The target was the flagellar assembly factor FliW from an unclassified Candidatus Epulonipiscium.

Target sequence: MFFVILIINFLISKRKDPVMQKIIRFNKGILGFEQYKDYLILEDESNGLYYLQVKEEPRIEFIILEPSLFKIHYDPEIHEDYFNDVQATSVDELVMYVIVKLAKNENDITVNMQAPLLINANKRLGTQVIVEGDKYKTREKLKYLLGGVLC

The binder was a minibinder of 90 residues, and it began as: MELELDEGALTAEAARALEDGRPLSEDMRRLVSQPELQRYIQRALREARRGDPRRPVRISARFILDDVDYIVSILVADGRVALTVIRIRR

The predicted pose of the binder on its target:
Amino acid sequence: MFFVILIINFLISKRKDPVMQKIIRFNKGILGFEQYKDYLILEDESNGLYYLQVKEEPRIEFIILEPSLFKIHYDPEIHEDYFNDVQATSVDELVMYVIVKLAKNENDITVNMQAPLLINANKRLGTQVIVEGDKYKTREKLKYLLGGVLC
Amino acid sequence: MELELDEGALTAEAARALEDGRPLSEDMRRLVSQPELQRYIQRALREARRGDPRRPVRISARFILDDVDYIVSILVADGRVALTVIRIRR
């Protein structure tokens, strides 16, 4: 089964058809884009994929994935201050995403596992986390993270 | 049907669902052997069996083990259990 290839092709072709919009405030911004604080979160319910778009500059957008899609269990160590950034009062409010960096070759598509997004959708707040240590990298190959799918 | 859960051990169902395609790391295996986390995994599996099988079930829990503060997100989808485990550094 070539599920990885189908997901990658779907990511490239389907991001124009949003099914939900939420405005999420990143008070500290996102690395490399710190001037932008307000983002729209878009969900494509047909595939469960999320897109994060800069509100004031919609041509800037990120594809984001939940780590639960991967064939690994994601176990980062995170400084407690990041939970204050999103005003966490209960763990049930929180979700975590990782940013996808697209590439022309599907084998070069990467995921930033070192700097996940922590989002409180109920309070509409997000922060980009830098996880502790060197267990996770900024450019981990998506094909390998989905590895069991190619078998 | 309810599975009886031994303290400190995974049920066969939970073990299969967690390791489908990939083994747990040693750190993760140690964590999931904790009775508190096993109860949350079993709750998530029970809720997934009762509901629409196309809807994922997510349960999040916070607990302290050996003075380390954890947030665990348990996702059940398509018969698989995926864990996201956040270790909180103070």
């Amino acid at each position: 089964m070539f599920f990885v290839i189908l997901i990658i092709n779907f990511l490239i072709s389907k991001r124009k058809d949003p099914v939900m919009q939420k405005i999420i405030r990143f008070n500290k911004g996102i690395l490399g884009f710190e001037q932008y604080k307000d983002y729209l979160i878009l969900e494509d319910e047909s595939n469960g994929l999320y897109y994060l778009q800069v509100k004031e500059e919609p041509r800037i957008e990120f594809i984001i994935l939940e780590p639960s899609l991967f064939k690994i269990h994601y176990d980062p160590e995170i400084h407690e201050d990041y939970f204050n950034d999103v005003q966490a009062t209960s763990v049930d409010e929180l979700v975590m995403y990782v940013i996808v960096k697209l590439a022309k070759n599907e084998n070069d598509i990467t995921v930033n596992m070192q700097a996940p997004l922590l989002i409180n959708a109920n309070k509409r707040l997000g922060t980009q986390v830098i996880v502790e240590g060197d267990k996770y990298k900024t450019r981990e190959k998506l094909k390998y993270l989905l590895g069991g799918v190619l078998c | 049907m309810e599975l009886e859960l031994d303290e400190g051990a995974l049920t066969a169902e939970a073990a299969r669902a967690l390791e489908d395609g990939r083994p747990l790391s040693e750190d993760m295996r140690r964590l999931v052997s904790q009775p508190e986390l096993q109860r949350y995994i079993q709750r998530a599996l029970r809720e997934a069996r009762r509901g629409d099988p196309r809807r994922p079930v997510r349960i999040s829990a916070r607990f302290i083990l050996d003075d380390v503060d954890y947030i665990v997100s348990i996702l059940v989808a398509d018969g698989r259990v995926a864990l996201t485990v956040i270790r909180i550094r103070r």

The site on FliW centred on an extended stretch of chain, in which a loop from F70 to P76 ran into a short strand from E77 to H79. Beside it lay a largely hydrophobic surface that included F83, V91, L94 and M96, with the acidic residues E66, E80 and E132 also bordering the site.

In the starting design, the binder's third strand paired with that stretch through backbone hydrogen bonds, linking binder L83, V85, R87 and R89 to target Y74, P76, I78 and E80. The first and second strands reached target E66, S68, F83 and V91. The end of the first helix, the following loop and the second helix met the target between K71 and D75. None of the binders described here was made or assayed, and all structures and effects on binding were predictions. Each mutant was compared with the parent sequence, meaning the best design up to that point.

G21N, at the end of the binder's first helix, was predicted to be harmful. The glycine had made no steady contact, although it lay near target F70, K71 and H73. Asparagine added an amide capable of hydrogen bonding, at the price of some backbone freedom. The mutant could not be placed reliably on the target, so no new contacts were available to explain the result, and the starting design remained the parent sequence.

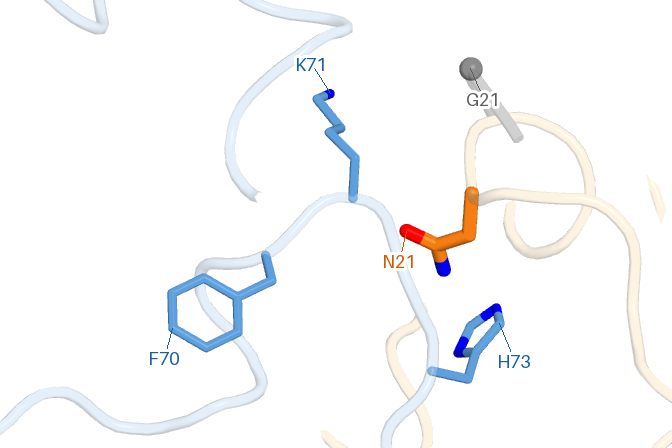
G21N laid onto the earlier design's pose, with the old residue in gray, the new side chain in orange and target F70, K71 and H73 in blue. These views use one predicted model apiece and draw its polar contacts as dashes; the text follows the consensus of the predictions, so the two can differ.

R89N, at the end of the third strand, was expected to reduce affinity. The arginine had rested against target E77, H79 and E132 and formed a salt bridge with E132, while its backbone paired with I78 and E80. A short, neutral asparagine may have suited this acidic corner less well, but the mutant's pose was too uncertain to show what had been lost. The replacement was dropped.

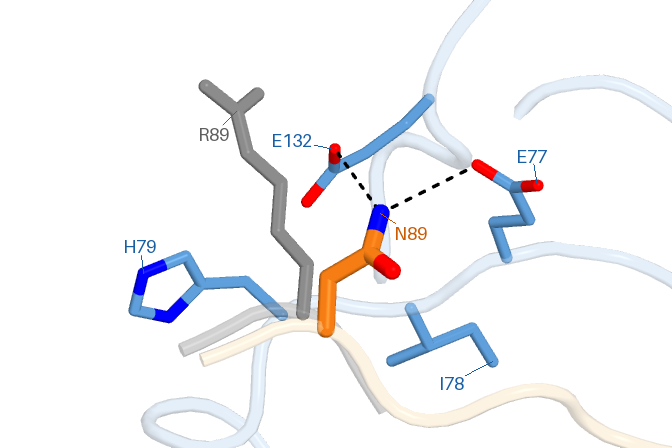
R89N beside target E77, I78, H79 and E132.

L83T, earlier in the same strand, gave a poorer predicted binder. The leucine side chain had lain against target H73, and its backbone had hydrogen bonded to H73 and Y74. Threonine generally suits strands, but it is shorter, more polar and branched close to the backbone, so it may have covered the histidine ring poorly. No dependable pose emerged to check that idea, and leucine stayed.

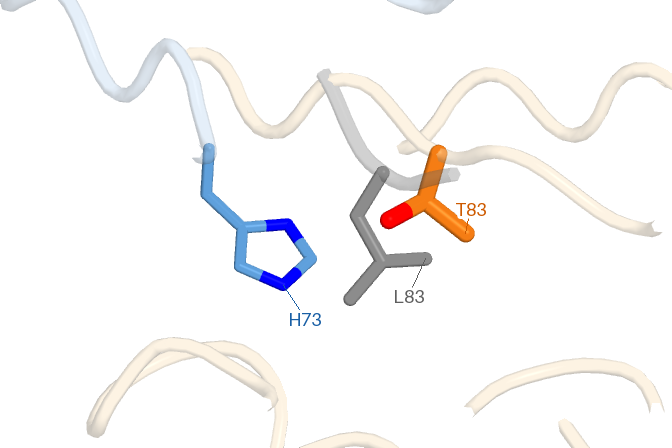
L83T next to target H73.

R89Y was predicted to diminish binding sharply. It put a rigid, uncharged ring at the end of the third strand, where the flexible arginine had reached target E77, H79 and E132. The ring may have been hard to accommodate there, although the lack of a trustworthy pose left the cause open. The parent sequence did not change.

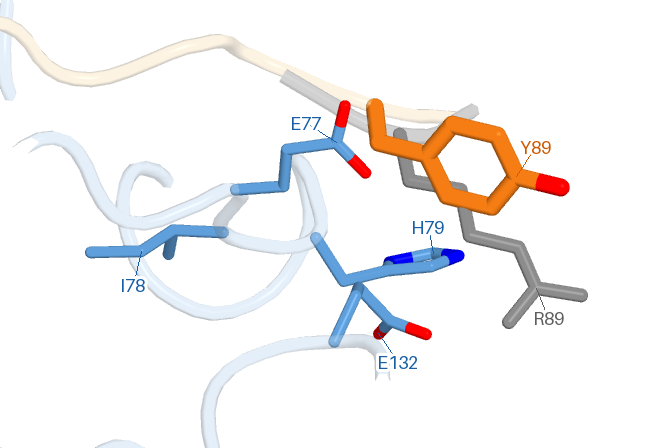
R89Y with target E77, I78, H79 and E132.

L83I was expected to reduce affinity greatly. Isoleucine matched the size and hydrophobicity of the leucine that had leaned on target H73, but moved the branch next to the backbone. This mutant also had no reliable placement and was discarded. Since threonine branches at the same point, the results together suggested that side-chain shape mattered at this strand position.

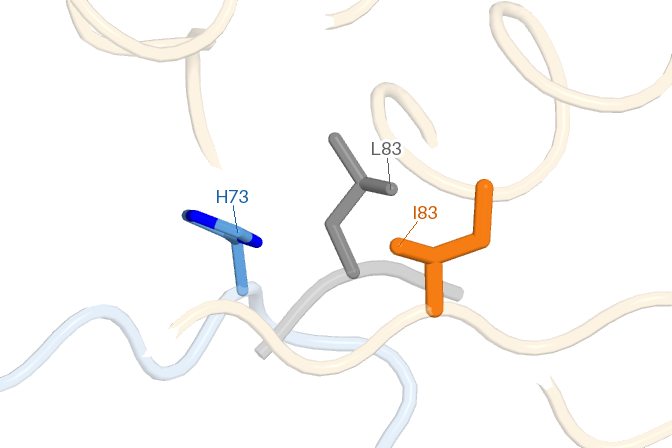
L83I alongside target H73.

L18M, in the first helix, was predicted to be harmful. Binder L18 had engaged target H73 through a backbone hydrogen bond, which methionine could in principle also make. The old contact therefore did not explain the loss, and the new pose was uncertain. One possibility was that the leucine side chain helped seat the helix, and so positioned that backbone. Leucine was retained.

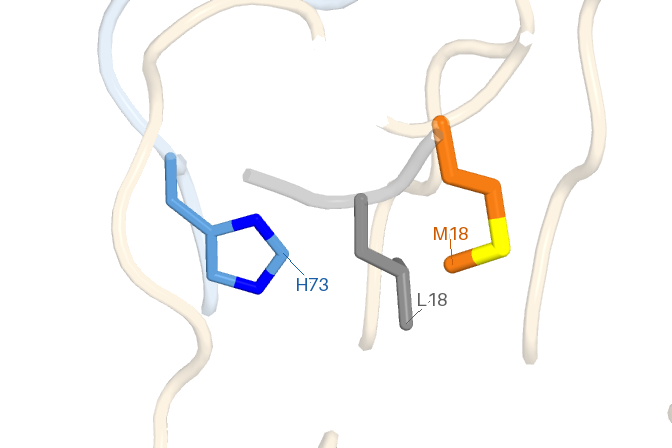
L18M near target H73.

R22G, in the loop after the first helix, was predicted to boost binding. The arginine had lain against target K71 and I72. Glycine gave up those contacts and made a backbone hydrogen bond to target H73, while the neighbouring binder G21 gained a backbone pairing with target I72. The more flexible loop probably settled closer to the target chain, and removing a positive charge beside K71 may also have helped. This mutant became the parent sequence.

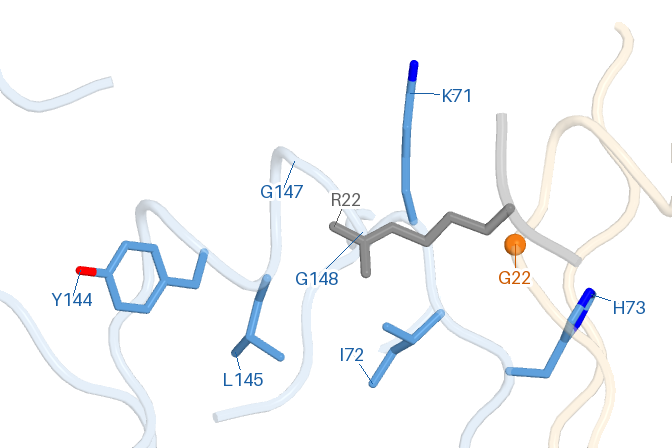
R22G with target K71, I72 and H73, along with Y144, L145, G147 and G148.

L18W, made on the R22G parent sequence, produced a much poorer predicted binder. A large indole now occupied the helix position whose backbone had bonded to target H73, and the complex could not be modelled with confidence. Taken with the methionine result, this hinted at a space fitted to leucine, tolerating a different shape poorly and extra bulk still less. The replacement was not kept.

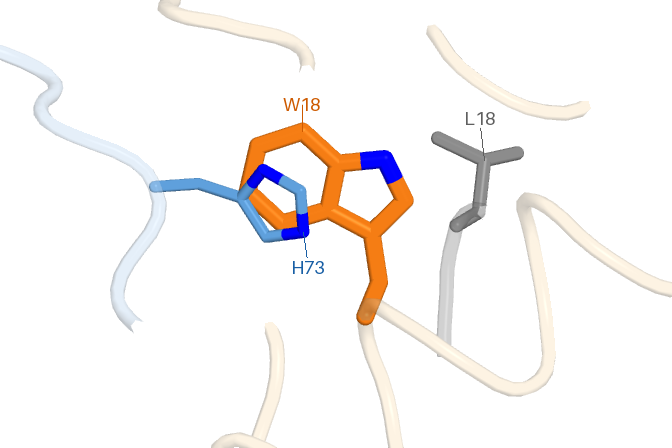
L18W laid onto the earlier design's pose, with target H73.

T84S, in the third strand, was predicted to diminish binding. Threonine had sat against target Y74, whereas serine, lacking the methyl group, only grazed it. Binder L83 also lost its side-chain contact with target H73 and its backbone pairing with Y74, and binder G21 lost its pairing with target I72. The methyl group thus seemed to steady the strand and the nearby helix end against the target. Threonine stayed in place.

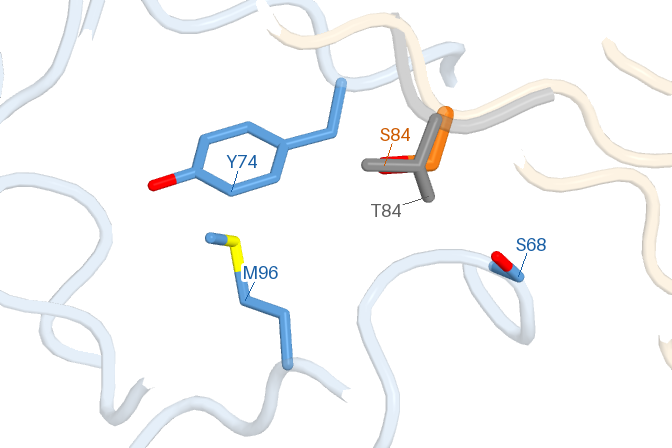
T84S among target S68, Y74 and M96.

L83I, this time in the presence of R22G, was expected to reduce affinity. Isoleucine made only marginal contact with target H73, and the backbone hydrogen bonds that leucine had made to H73 and Y74 were gone. So were the bonds from binder L18 to target H73 and from binder G21 to target I72. This supported the inference that branching next to the backbone disturbed the fit around the histidine. The parent sequence still carried R22G alone.

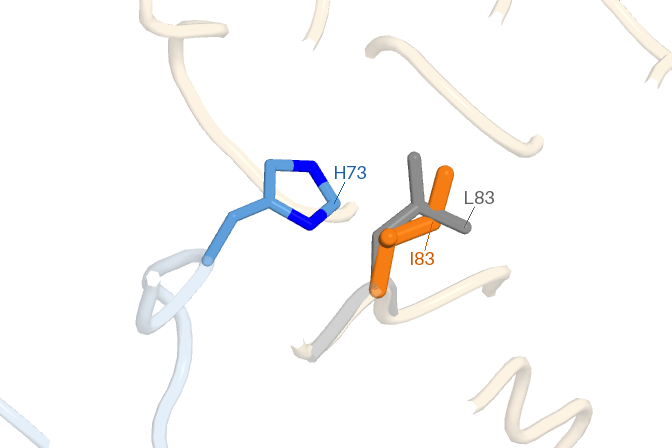
L83I at target H73, with the old binder laid onto the new pose.

G21N, now made alongside R22G, was expected to enhance affinity greatly. Glycine at this helix end had offered only a backbone pairing with target I72. Asparagine kept that pairing, added a side-chain hydrogen bond to the I72 backbone, and nestled against target K71 and H73. The same replacement had been predicted to be harmful in the starting design, which differed only at binder position 22. A likely reading was that glycine there let the helix end sit where the amide could reach the target backbone. G21N/R22G was carried forward as the parent sequence.

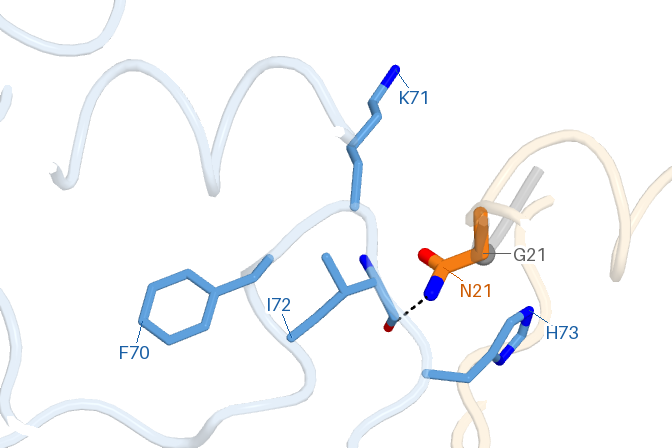
G21N with target F70, K71, I72 and H73.

R89A was predicted to be harmless, leaving binding about the same. In this parent sequence the arginine touched target E77, H79 and E132, but without the salt bridge seen at the start. Alanine kept the contact with E77 and the backbone pairing with I78 and E80, which apparently sufficed. Lost charge alone was therefore a doubtful explanation for the asparagine and tyrosine results, though those came from a different parent sequence. With no gain from alanine, arginine was retained.

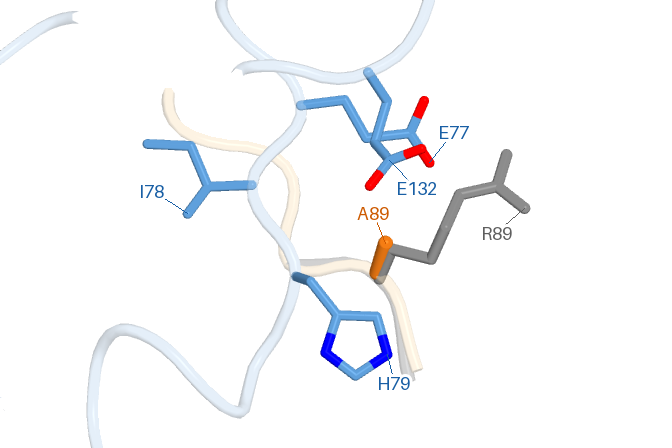
R89A facing target E77, I78, H79 and E132.

S25V, in the loop between the first and second helices, was predicted to be very harmful. The serine had hydrogen bonded to target D75, whereas valine merely brushed D75 and K135. Exchanging a hydroxyl for a branched hydrocarbon probably deprived the aspartate of a partner and gave little back in such charged surroundings. The mutant was set aside.

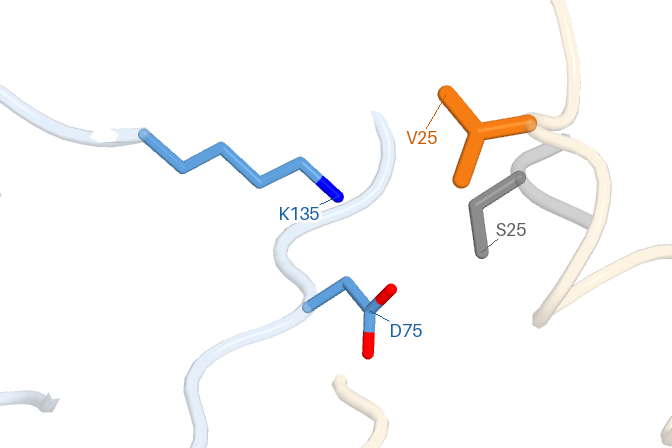
S25V near target D75 and K135.

G22S, in the same loop, made a far poorer predicted binder. In place of the glycine's backbone bond to target H73, serine paired with the K71 backbone, touched I72 and hydrogen bonded to the H73 backbone. Meanwhile, binder L18 lost its bond to target H73, and binder N21 lost its backbone and side-chain bonds to target I72. The new contacts seemed to come from a rearranged loop that served its neighbours badly. Glycine was kept, and its predicted advantage over both arginine and serine suggested that this turn worked best without a side chain.

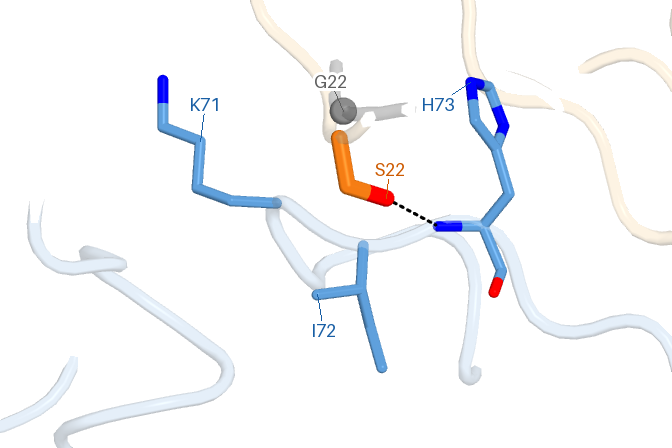
G22S beside target K71, I72 and H73.

S73F, in the binder's second strand, was predicted to be helpful. The serine had made no lasting contact with the target, while phenylalanine reached target L94, on the hydrophobic surface that also held V91 and M96. The gain plausibly came from burying nonpolar surface that the small, polar serine had left uncovered. The replacement joined the parent sequence.

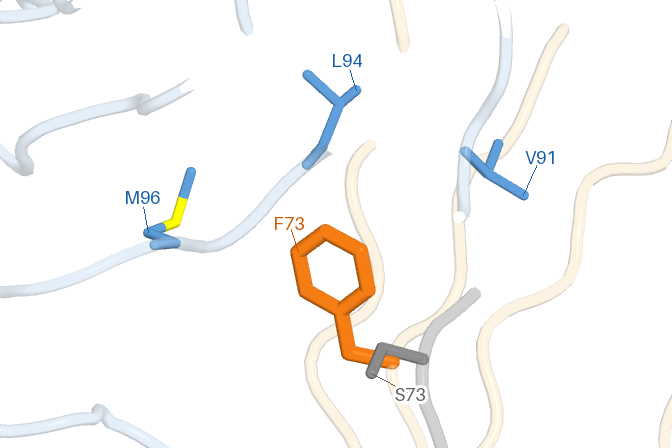
S73F with target V91, L94 and M96.

The best design overall was G21N/R22G/S73F. It was a far better predicted binder than the starting design, and its interface was modelled with confidence.

Final sequence: MELELDEGALTAEAARALEDNGPLSEDMRRLVSQPELQRYIQRALREARRGDPRRPVRISARFILDDVDYIVFILVADGRVALTVIRIRR

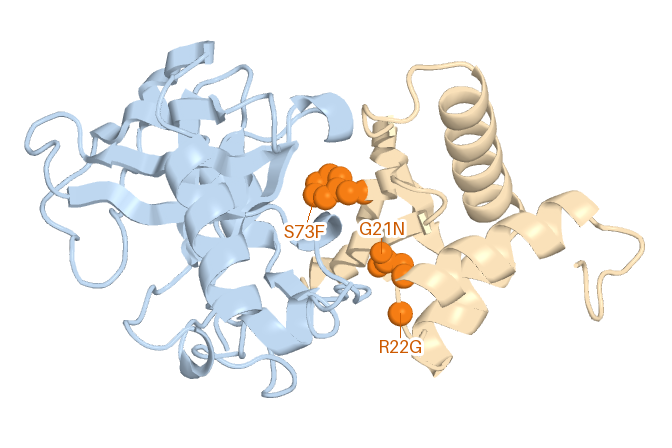
The whole final complex, with the target in pale blue, the binder in pale orange and the side chains that differ from the start as orange spheres.

Against this target, the predictions favored a binder that paired a strand with the FliW backbone from Y74 to E80 and enclosed target H73 between that strand and a helix end. On the strand, they preferred leucine at binder position 83 against target H73 and threonine at 84 against target Y74. In the helix and loop, they favored leucine at 18, glycine at 22 and, given that glycine, asparagine at 21, whose side chain bonded to the backbone of target F70 and I72 in the final model. They also favored a small hydrogen-bonding serine at binder position 25 for target D75, and a large hydrophobic phenylalanine at binder position 73 for target L94. Binder I71, I86 and I88 covered nearby hydrophobic surface, but were never varied.

Binder position 89 appeared to contribute mainly through its backbone, accepting arginine or alanine, although asparagine and tyrosine were disfavored in the starting design. The predictions also argued against branching next to the backbone at 83, removing the methyl group at 84, methionine or tryptophan at 18, valine at 25, and arginine or serine at 22. Wherever a modelled mutant broke the hydrogen bonds to target I72, H73 or Y74, it was expected to bind less well, even when the new residue made contacts of its own.